# Nanobody variants against a YCII-related domain

The target is a YCII-related domain-containing protein from Bacillota, and the sequence used here may represent one domain of it.

Target sequence: MKYFLIEGIVTHLEKMTEDMMKEHQEYTGGLMKEGKVLFSSLKNDMSTSVTVVRAEDEKIVWEFYKQEPFYLNDVLIYHISELQVHYHNPDIKNWF

Starting binder, a 120-residue nanobody (VHH): EVQLVESGGGVVQPGGSLRLSCAASGFTFGDYIMSWVRQAPGKGPEWVSSIGNKGDETLYADSVKGRFTISRDNSKNTLYLQMNSLRPEDTALYYCAKEGPVFQENVEYSSQGTLVTVSS

A model of the two together, with the target as the first chain:
């Protein structure tokens, strides 16, 4: 099991619709219920999303994100980087 | 203690205008995305609009695009919603939210909100 940083760089915010936002929520929520997403977030200037996920390899991560509604509709592009998790907080559920 | 106090609601006729305000305290206002959310009688919360911490980027629900304008004044710790061309379906209790519940459902709000009633 490997860990990945997903940066969604917003390129065309003007293309975003309410239907895309609902589809995105459903898509990401499904991955989260499957235990694949640790957290999903948006920078405060709304320029970049930051998501941490786990998967067997990077190819599987791209299978998740190449079908993601914002990506399909040219609202953002994704940058995927593998992480080496050196230390983690075992009590993470108390963070939020 | 985070506190958000909404004001500016009232009763208006269809086609009328209102400007809502949200006074914020207990956090560094300029660091956060802020949102407006509304709740019509007997319905769940509906996201209306969000604005980035610097005020440059905005998002709107499709039902309010072109009619509502979100803005903020970070020097006054205040969030605004200018509502024009109001319709009866805009009738709701309006809340502001820190970091916005844009992607969350079933959020409870601790403030009382401000009531907007659009009727003939």
């Amino acid at each position: 099991m490997k860990y990945f940083l997903i940066e969604g760089i917003v390129t065309h915010l003007e293309k975003m619709t309410e239907d895309m936002m609902k589809e995105h929520q459903e898509y990401t929520g499904g991955l989260m219920k499957e235990g694949k997403v640790l957290f999903s977030s948006l920078k405060n200037d709304m320029s970049t999303s930051v998501t941490v996920v786990r998967a067997e390899d990077e190819k599987i991560v791209w299978e998740f994100y190449k079908q993601e509604p914002f990506y399909l509709n040219d609202v953002l592009i994704y940058h995927i980087s593998e992480l080496q998790v050196h230390y983690h907080n075992p009590d993470i559920k108390n963070w939020f | 203690e985070v506190q958000l106090v909404e004001s500016g609601g009232g009763v208006v006729q269809p086609g009328g205008s209102l400007r809502l305000s949200c006074a914020a305290s207990g956090f560094t206002f300029g660091d956060y995305i802020m949102s407006w959310v509304r709740q019509a009688p007997g319905k769940g919360p509906e996201w209306v609009s969000s604005i980035g911490n610097k005020g440059d980027e905005t998002l709107y629900a499709d039902s309010v695009k072109g009619r509502f304008t979100i803005s903020r004044d970070n020097s006054k710790n205040t969030l605004y919603l200018q509502m024009n061309s109001l319709r009866p379906e805009d009738t709701a209790l309006y809340y502001c939210a820190k970091e916005g519940p844009v992607f969350q459902e079933n959020v409870e709000y601790s403030s009382q909100g401000t009531l907007v009633t659009v009727s003939s």

The site on the target combines helical residues (L13, E18, M21, K22, Q25), strand residues (V10, L42) and loop residues (M16, T17 and K43 through S47). All structures and binding outcomes below are computational predictions, and none comes from an assay.

Each trial mutates the parent, meaning the best binder so far. Numbering is sequential along each chain rather than by an antibody scheme.

## Position 33 and the target loop

Trial 1 makes I33→M in the starting design, which has no reliable modelled pose from which to read contacts. If this mutation is introduced, binding is predicted to improve, and M33 is carried forward. It rests against target L42, N44 and M46, and its backbone hydrogen-bonds to N44. A flexible, unbranched hydrophobic side chain probably adapts well to this largely nonpolar patch.

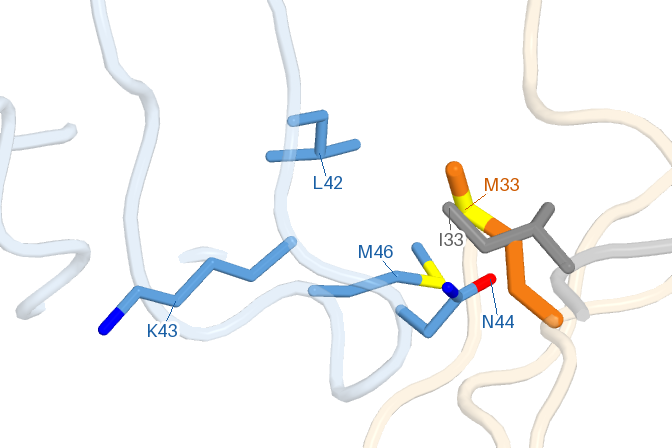
I33→M beside target L42, K43, N44 and M46, with the old side chain in gray, the new one in orange and target residues in blue. Here and below, any dashes link polar atoms that lie close in one sampled model; the text follows the consensus of the predictions, so the two can differ.

Trial 2 replaces that methionine, the partner of target L42, N44 and M46, through M33→N. Compared with the parent, the variant's predicted binding is far worse, so M33 stays. No dependable pose emerges. A short polar amide is presumably a poor match for the target's leucine and methionine.

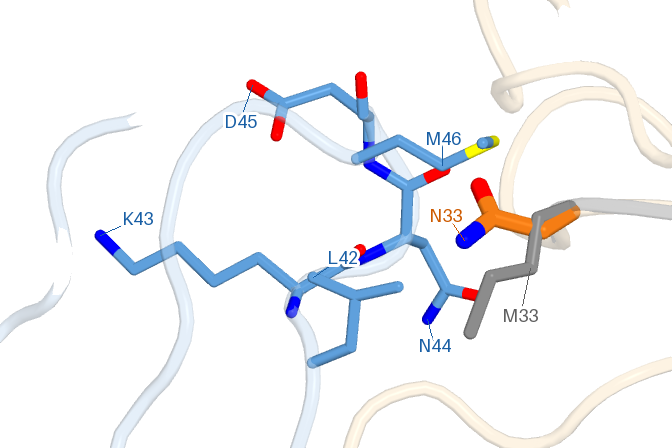
M33→N laid onto the parent's pose, with target L42 through M46.

Trial 3, M33→A/E57→F, changes the same methionine and a glutamate that lies against target L13. After these mutations, the binder is expected to bind much more loosely, and neither is kept. The variant cannot be placed with confidence. Losing most of the methionine side chain is a plausible cause, although F57 may contribute.

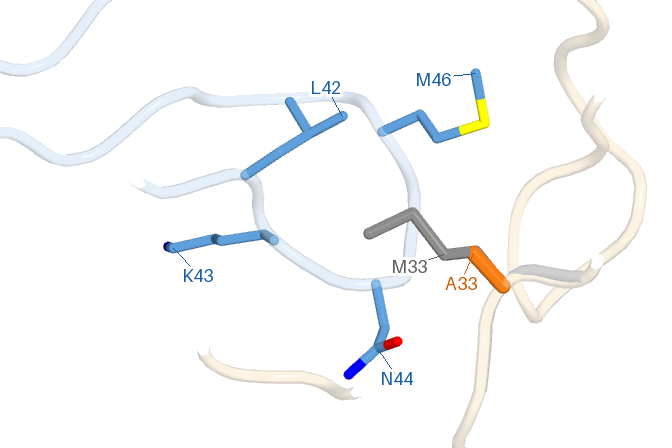
M33→A laid onto the parent's pose, with target L42, K43, N44 and M46.

## The helical face and the loop's flanks

Trial 4, Y32→P/V102→F, alters two marginal contacts: binder Y32 grazes target N44, and V102 just reaches target Q25. With both introduced, modelled binding improves, and this variant becomes the parent. P32 remains peripheral, whereas F102 lies against target M21, Q25 and F70. The added nonpolar contact may explain the gain, but proline could also help by stiffening its loop.

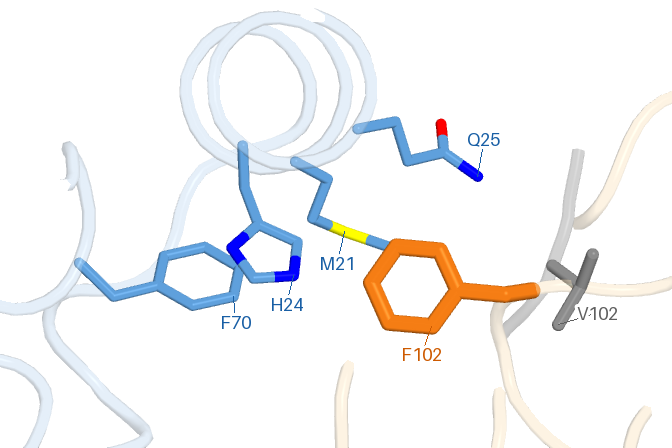
V102→F with target M21, H24, Q25 and F70.

Trial 5, P32→T/I51→F, changes residues that only brush target N44 and M46, respectively. Set against the parent, its computed binding is far worse, and the pair is dropped. There is no reliable pose to explain the loss. Position 51 usually faces into a nanobody's fold, so phenylalanine might distort the neighboring loop, but its effect cannot be separated from that of T32.

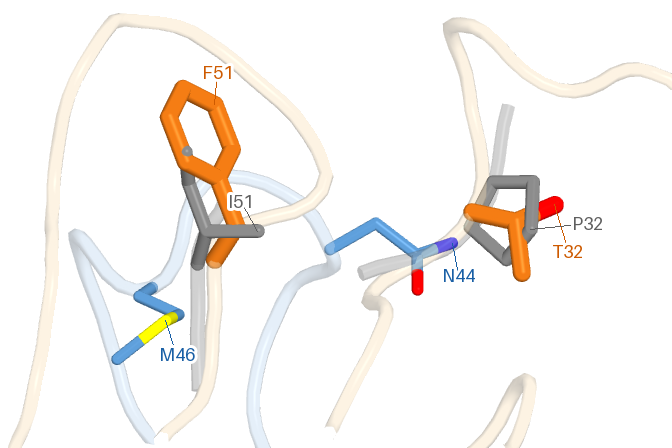
P32→T/I51→F laid onto the parent's pose, with target N44 and M46.

Trial 6 makes D31→Y/F102→Y. In the parent, the D31 backbone hydrogen-bonds to target N44, and F102 meets target M21, Q25 and F70. After the change, the binder is predicted to bind more loosely, so the parent stands. Y31 preserves the backbone bond. Y102 gains a bond from its backbone to target Q25 but retains packing only with M21. The added hydroxyl may suit these surroundings poorly, though Y31 could share responsibility.

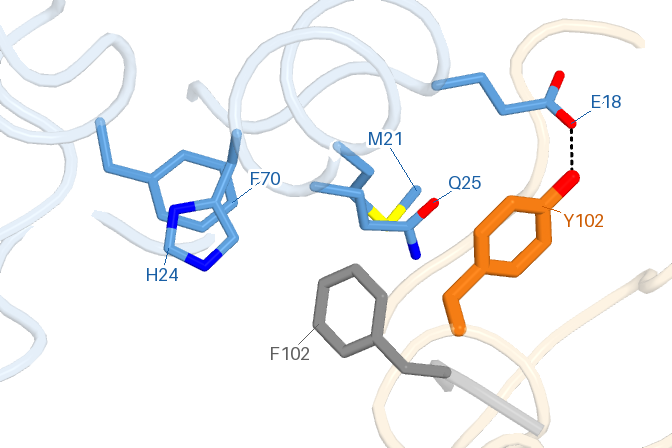
F102→Y with target E18, M21, H24, Q25 and F70.

Trial 7 makes G52→L/L59→I. G52 sits at the edge of contact with target N44, D45 and M46, while L59 leans on target L13, M16 and M21. If both mutations are made, predicted binding weakens sharply, and neither is retained. The pose becomes uncertain. Leucine may be too large for the space beside the target loop, or β-branched isoleucine may fit the hydrophobic patch less well.

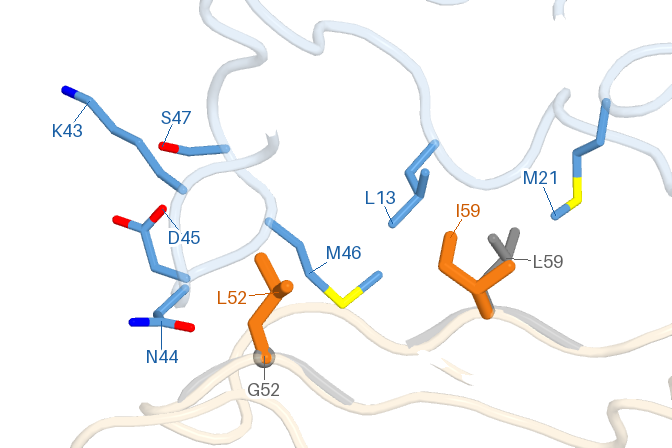
G52→L/L59→I laid onto the parent's pose, with target L13, M21 and K43 through S47.

Trial 8 makes N53→R/E57→L. N53 nestles against target N44 and shares a backbone-to-backbone hydrogen bond with it, while E57 contacts target L13 and M46. Relative to the parent, modelled binding is judged far worse, and the variant is set aside. It has no well-defined placement. A long arginine could disturb the close backbone pairing, but the trial does not isolate it from L57.

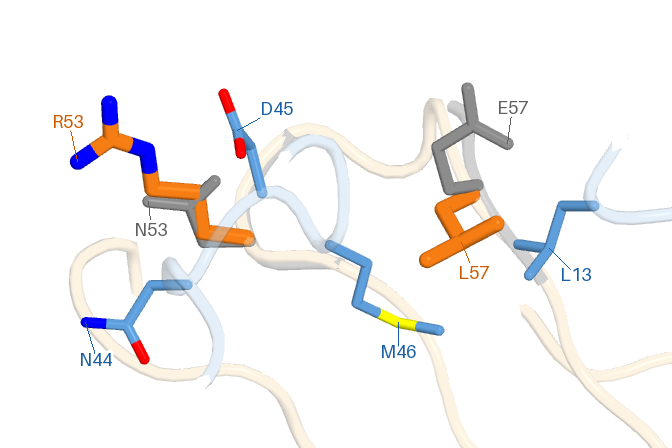
N53→R/E57→L laid onto the parent's pose, with target L13, N44, D45 and M46.

Trial 9 applies G52→S alone to the glycine that skims target N44, D45 and M46. After this mutation, the binder is expected to bind more tightly, and S52 joins the parent. Serine fits against target D45 and M46, suggesting that a small side chain fills a gap beside the loop. The gain comes despite losses elsewhere: binder S50 and L59 no longer pack against target M46 and M21, respectively, and binder K65 loses its hydrogen bond to the target M16 backbone.

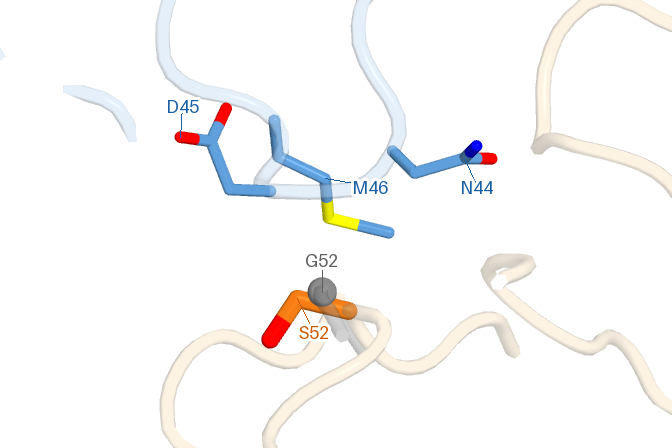
G52→S with target N44, D45 and M46.

## The hydrophobic surface around target L42, M16 and M21

Trial 10, M33→T, replaces the side chain spanning target L42, N44 and M46. With threonine introduced, predicted binding weakens, and methionine is retained. T33 keeps the backbone bond to target N44 and adds a hydrogen bond to that residue's main chain. However, the methionine's packing disappears, as does a contact between binder F102 and target H24. The extra polar bond apparently does not make up for the lost hydrophobic contact.

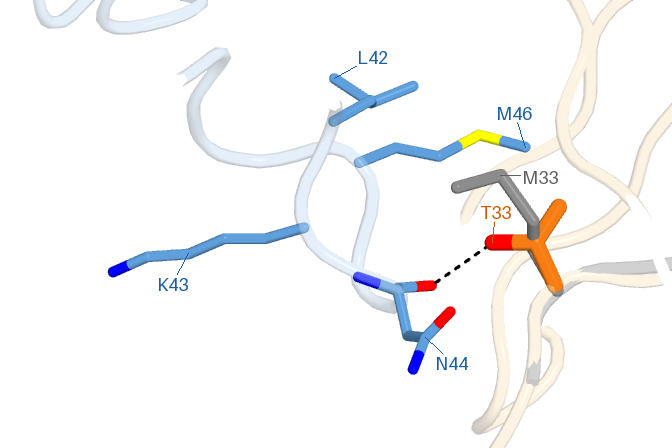
M33→T with target L42, K43, N44 and M46.

Trial 11, P101→L, changes a proline that contacts target M21 and L42. Compared with the parent, computed binding is about equivalent, and P101 stays. Leucine keeps only the contact with target L42, which suggests that reaching M21 from this position is not essential.

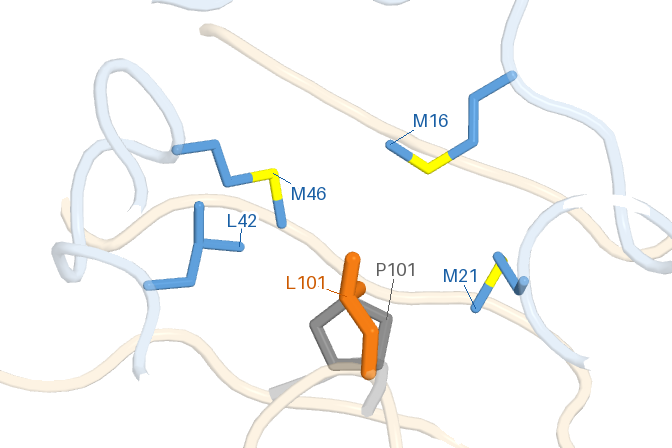
P101→L with target M16, M21, L42 and M46.

Trial 12 makes D31→T/L59→F. D31 bonds through its backbone to target N44, and L59 now rests on target L13 and M16. After both changes, the binder is predicted to bind far more loosely, leaving the parent in place. No trustworthy pose is obtained. A rigid ring at 59 may crowd a patch that accommodates leucine, though an effect of T31 cannot be excluded.

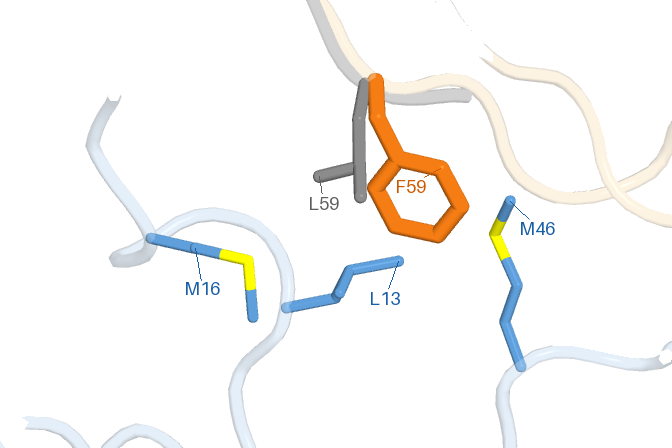
L59→F laid onto the parent's pose, with target L13, M16 and M46.

Trial 13, F102→L, removes a ring that in this parent touches target M16, M21, H24, L42 and F70. If leucine is introduced, binding is expected to stay about the same, and the parent keeps F102. L102 contacts only target M21 and Q25. The ring's broader reach therefore seems to contribute little in this background.

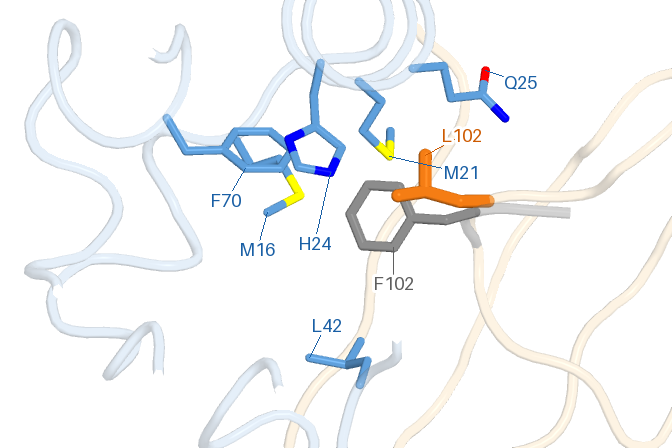
F102→L with target M16, M21, H24, Q25, L42 and F70.

## Target M46 and its surroundings

Trial 14 makes E57→R/F102→H. E57 lies against target L13 and M46, and F102 has the broad contacts just described. Against the parent, the variant's predicted binding is better, and both mutations are carried forward. R57 keeps the glutamate's partners, adds target S47 and hydrogen-bonds to the target M46 backbone. H102 only grazes target Q25, but neighboring binder F103 now settles against target E18, M21 and K22, while binder P101 leaves target L42. Arginine's length and ability to donate hydrogen bonds may account for the gain, as may the repacking around F103.

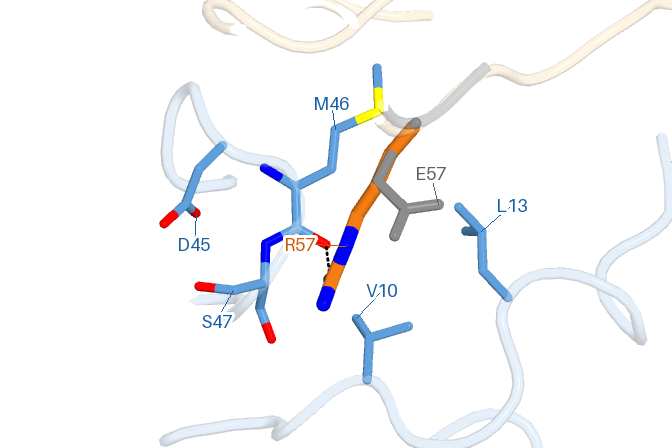
E57→R with target V10, L13, D45, M46 and S47.

Trial 15, M33→S/S50→L, changes the methionine on target L42, N44 and M46 and a serine that scarcely reaches M46. After these mutations, modelled binding is much looser, and neither is kept. L50 does engage target M46, but S33 retains only its backbone bond to target N44. Binder P101 also loses target M21, and binder F103 loses target E18 and K22. Hydrophobic bulk at 50 seems unable to replace M33 and may itself displace the binder.

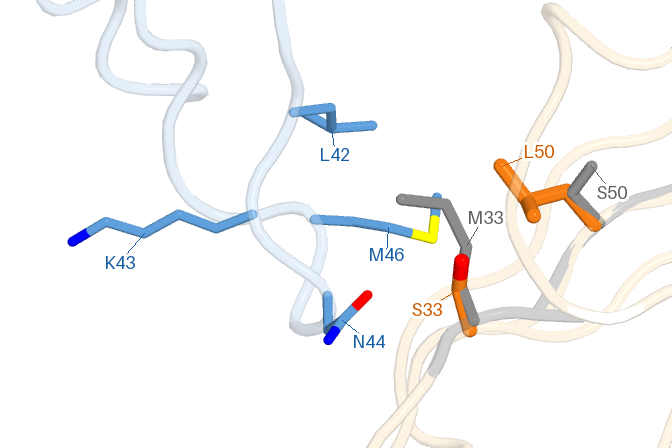
M33→S/S50→L with target L42, K43, N44 and M46.

Trial 16, P32→Y/M33→I, restores two starting residues where P32 brushes target N44 and M33 covers target L42, N44 and M46. With both introduced, binding is predicted to weaken, and the parent is unchanged. Y32 stays marginal, and I33 has the same partners as methionine, so these contacts alone do not explain the result. Binder D31 loses its bond to target N44, although binder K65 regains its bond to the target M16 backbone and P101 regains target L42. A subtle shift in the binder's 31–33 segment is one possible cause.

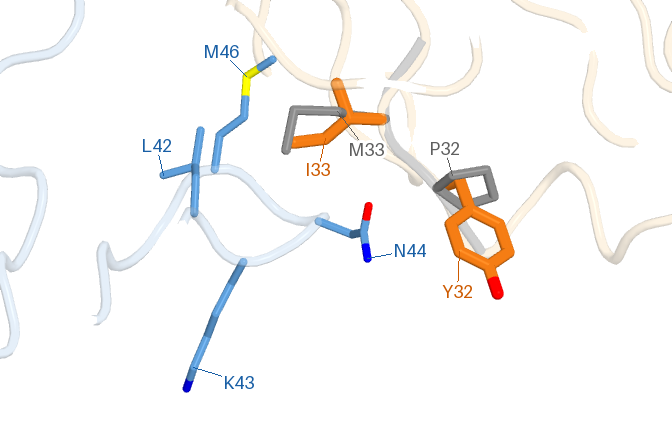
P32→Y/M33→I with target L42, K43, N44 and M46.

Trial 17, M33→Y, puts an aromatic residue at the position facing target L42, N44 and M46. Compared with the parent, its computed binding is far worse, and M33 remains. The variant has no convincing pose. Tyrosine is probably too wide and rigid for a space that suits methionine.

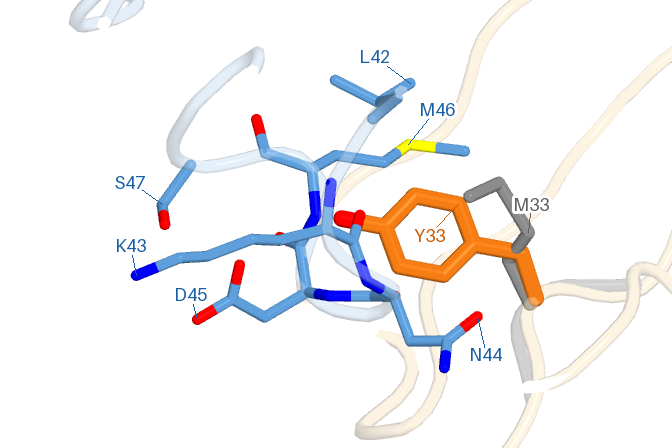
M33→Y laid onto the parent's pose, with target L42 through S47.

## The interface as a whole

The best design in the series is the trial 14 variant, which carries Y32→P/I33→M/G52→S/E57→R/V102→H relative to the start. Its predicted binding is far better than the starting design's, and its interface is modelled with confidence.

Final sequence: EVQLVESGGGVVQPGGSLRLSCAASGFTFGDPMMSWVRQAPGKGPEWVSSISNKGDRTLYADSVKGRFTISRDNSKNTLYLQMNSLRPEDTALYYCAKEGPHFQENVEYSSQGTLVTVSS

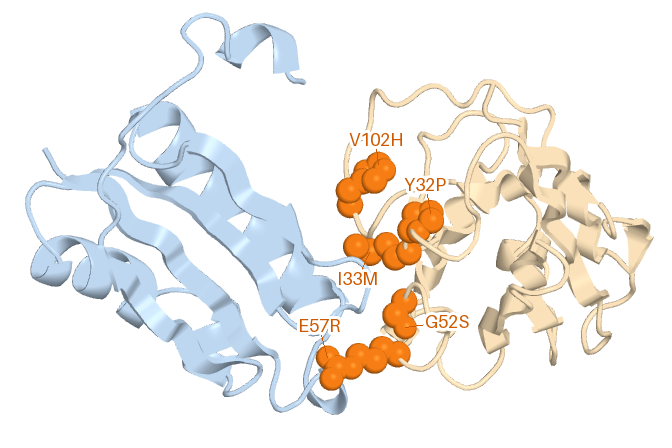
The final complex, with the target in pale blue, the binder in pale orange and side chains that differ from the start as orange spheres.

The predictions favor a binder that holds the target's L42–S47 segment through both hydrophobic packing and hydrogen bonds. The clearest preference is for flexible, nonpolar methionine at binder position 33, followed by small serine over glycine at 52. The backbones of binder D31, M33 and N53 all bond to target N44, and the long donor side chain of R57 reaches the target M46 backbone. R57 and P32 are each supported only as part of a pair of mutations.

Across the rest of the site, the favored design presents hydrophobic side chains: L59 to target L13 and M16, W47 and P101 to target M21, and F103 to target E18, M21, K22 and Q25. Position 101 tolerates leucine, and 102 need not be phenylalanine. Binder D62 bonds through its backbone to target E18, but both D62 and binder E46 place negative charge near that glutamate, a possible cost that no trial examines.

The predictions disfavor short polar residues or tyrosine at binder position 33. Less certainly, because the evidence comes from paired mutations, they also disfavor added bulk at 50 through 53 and replacing L59 with isoleucine or phenylalanine.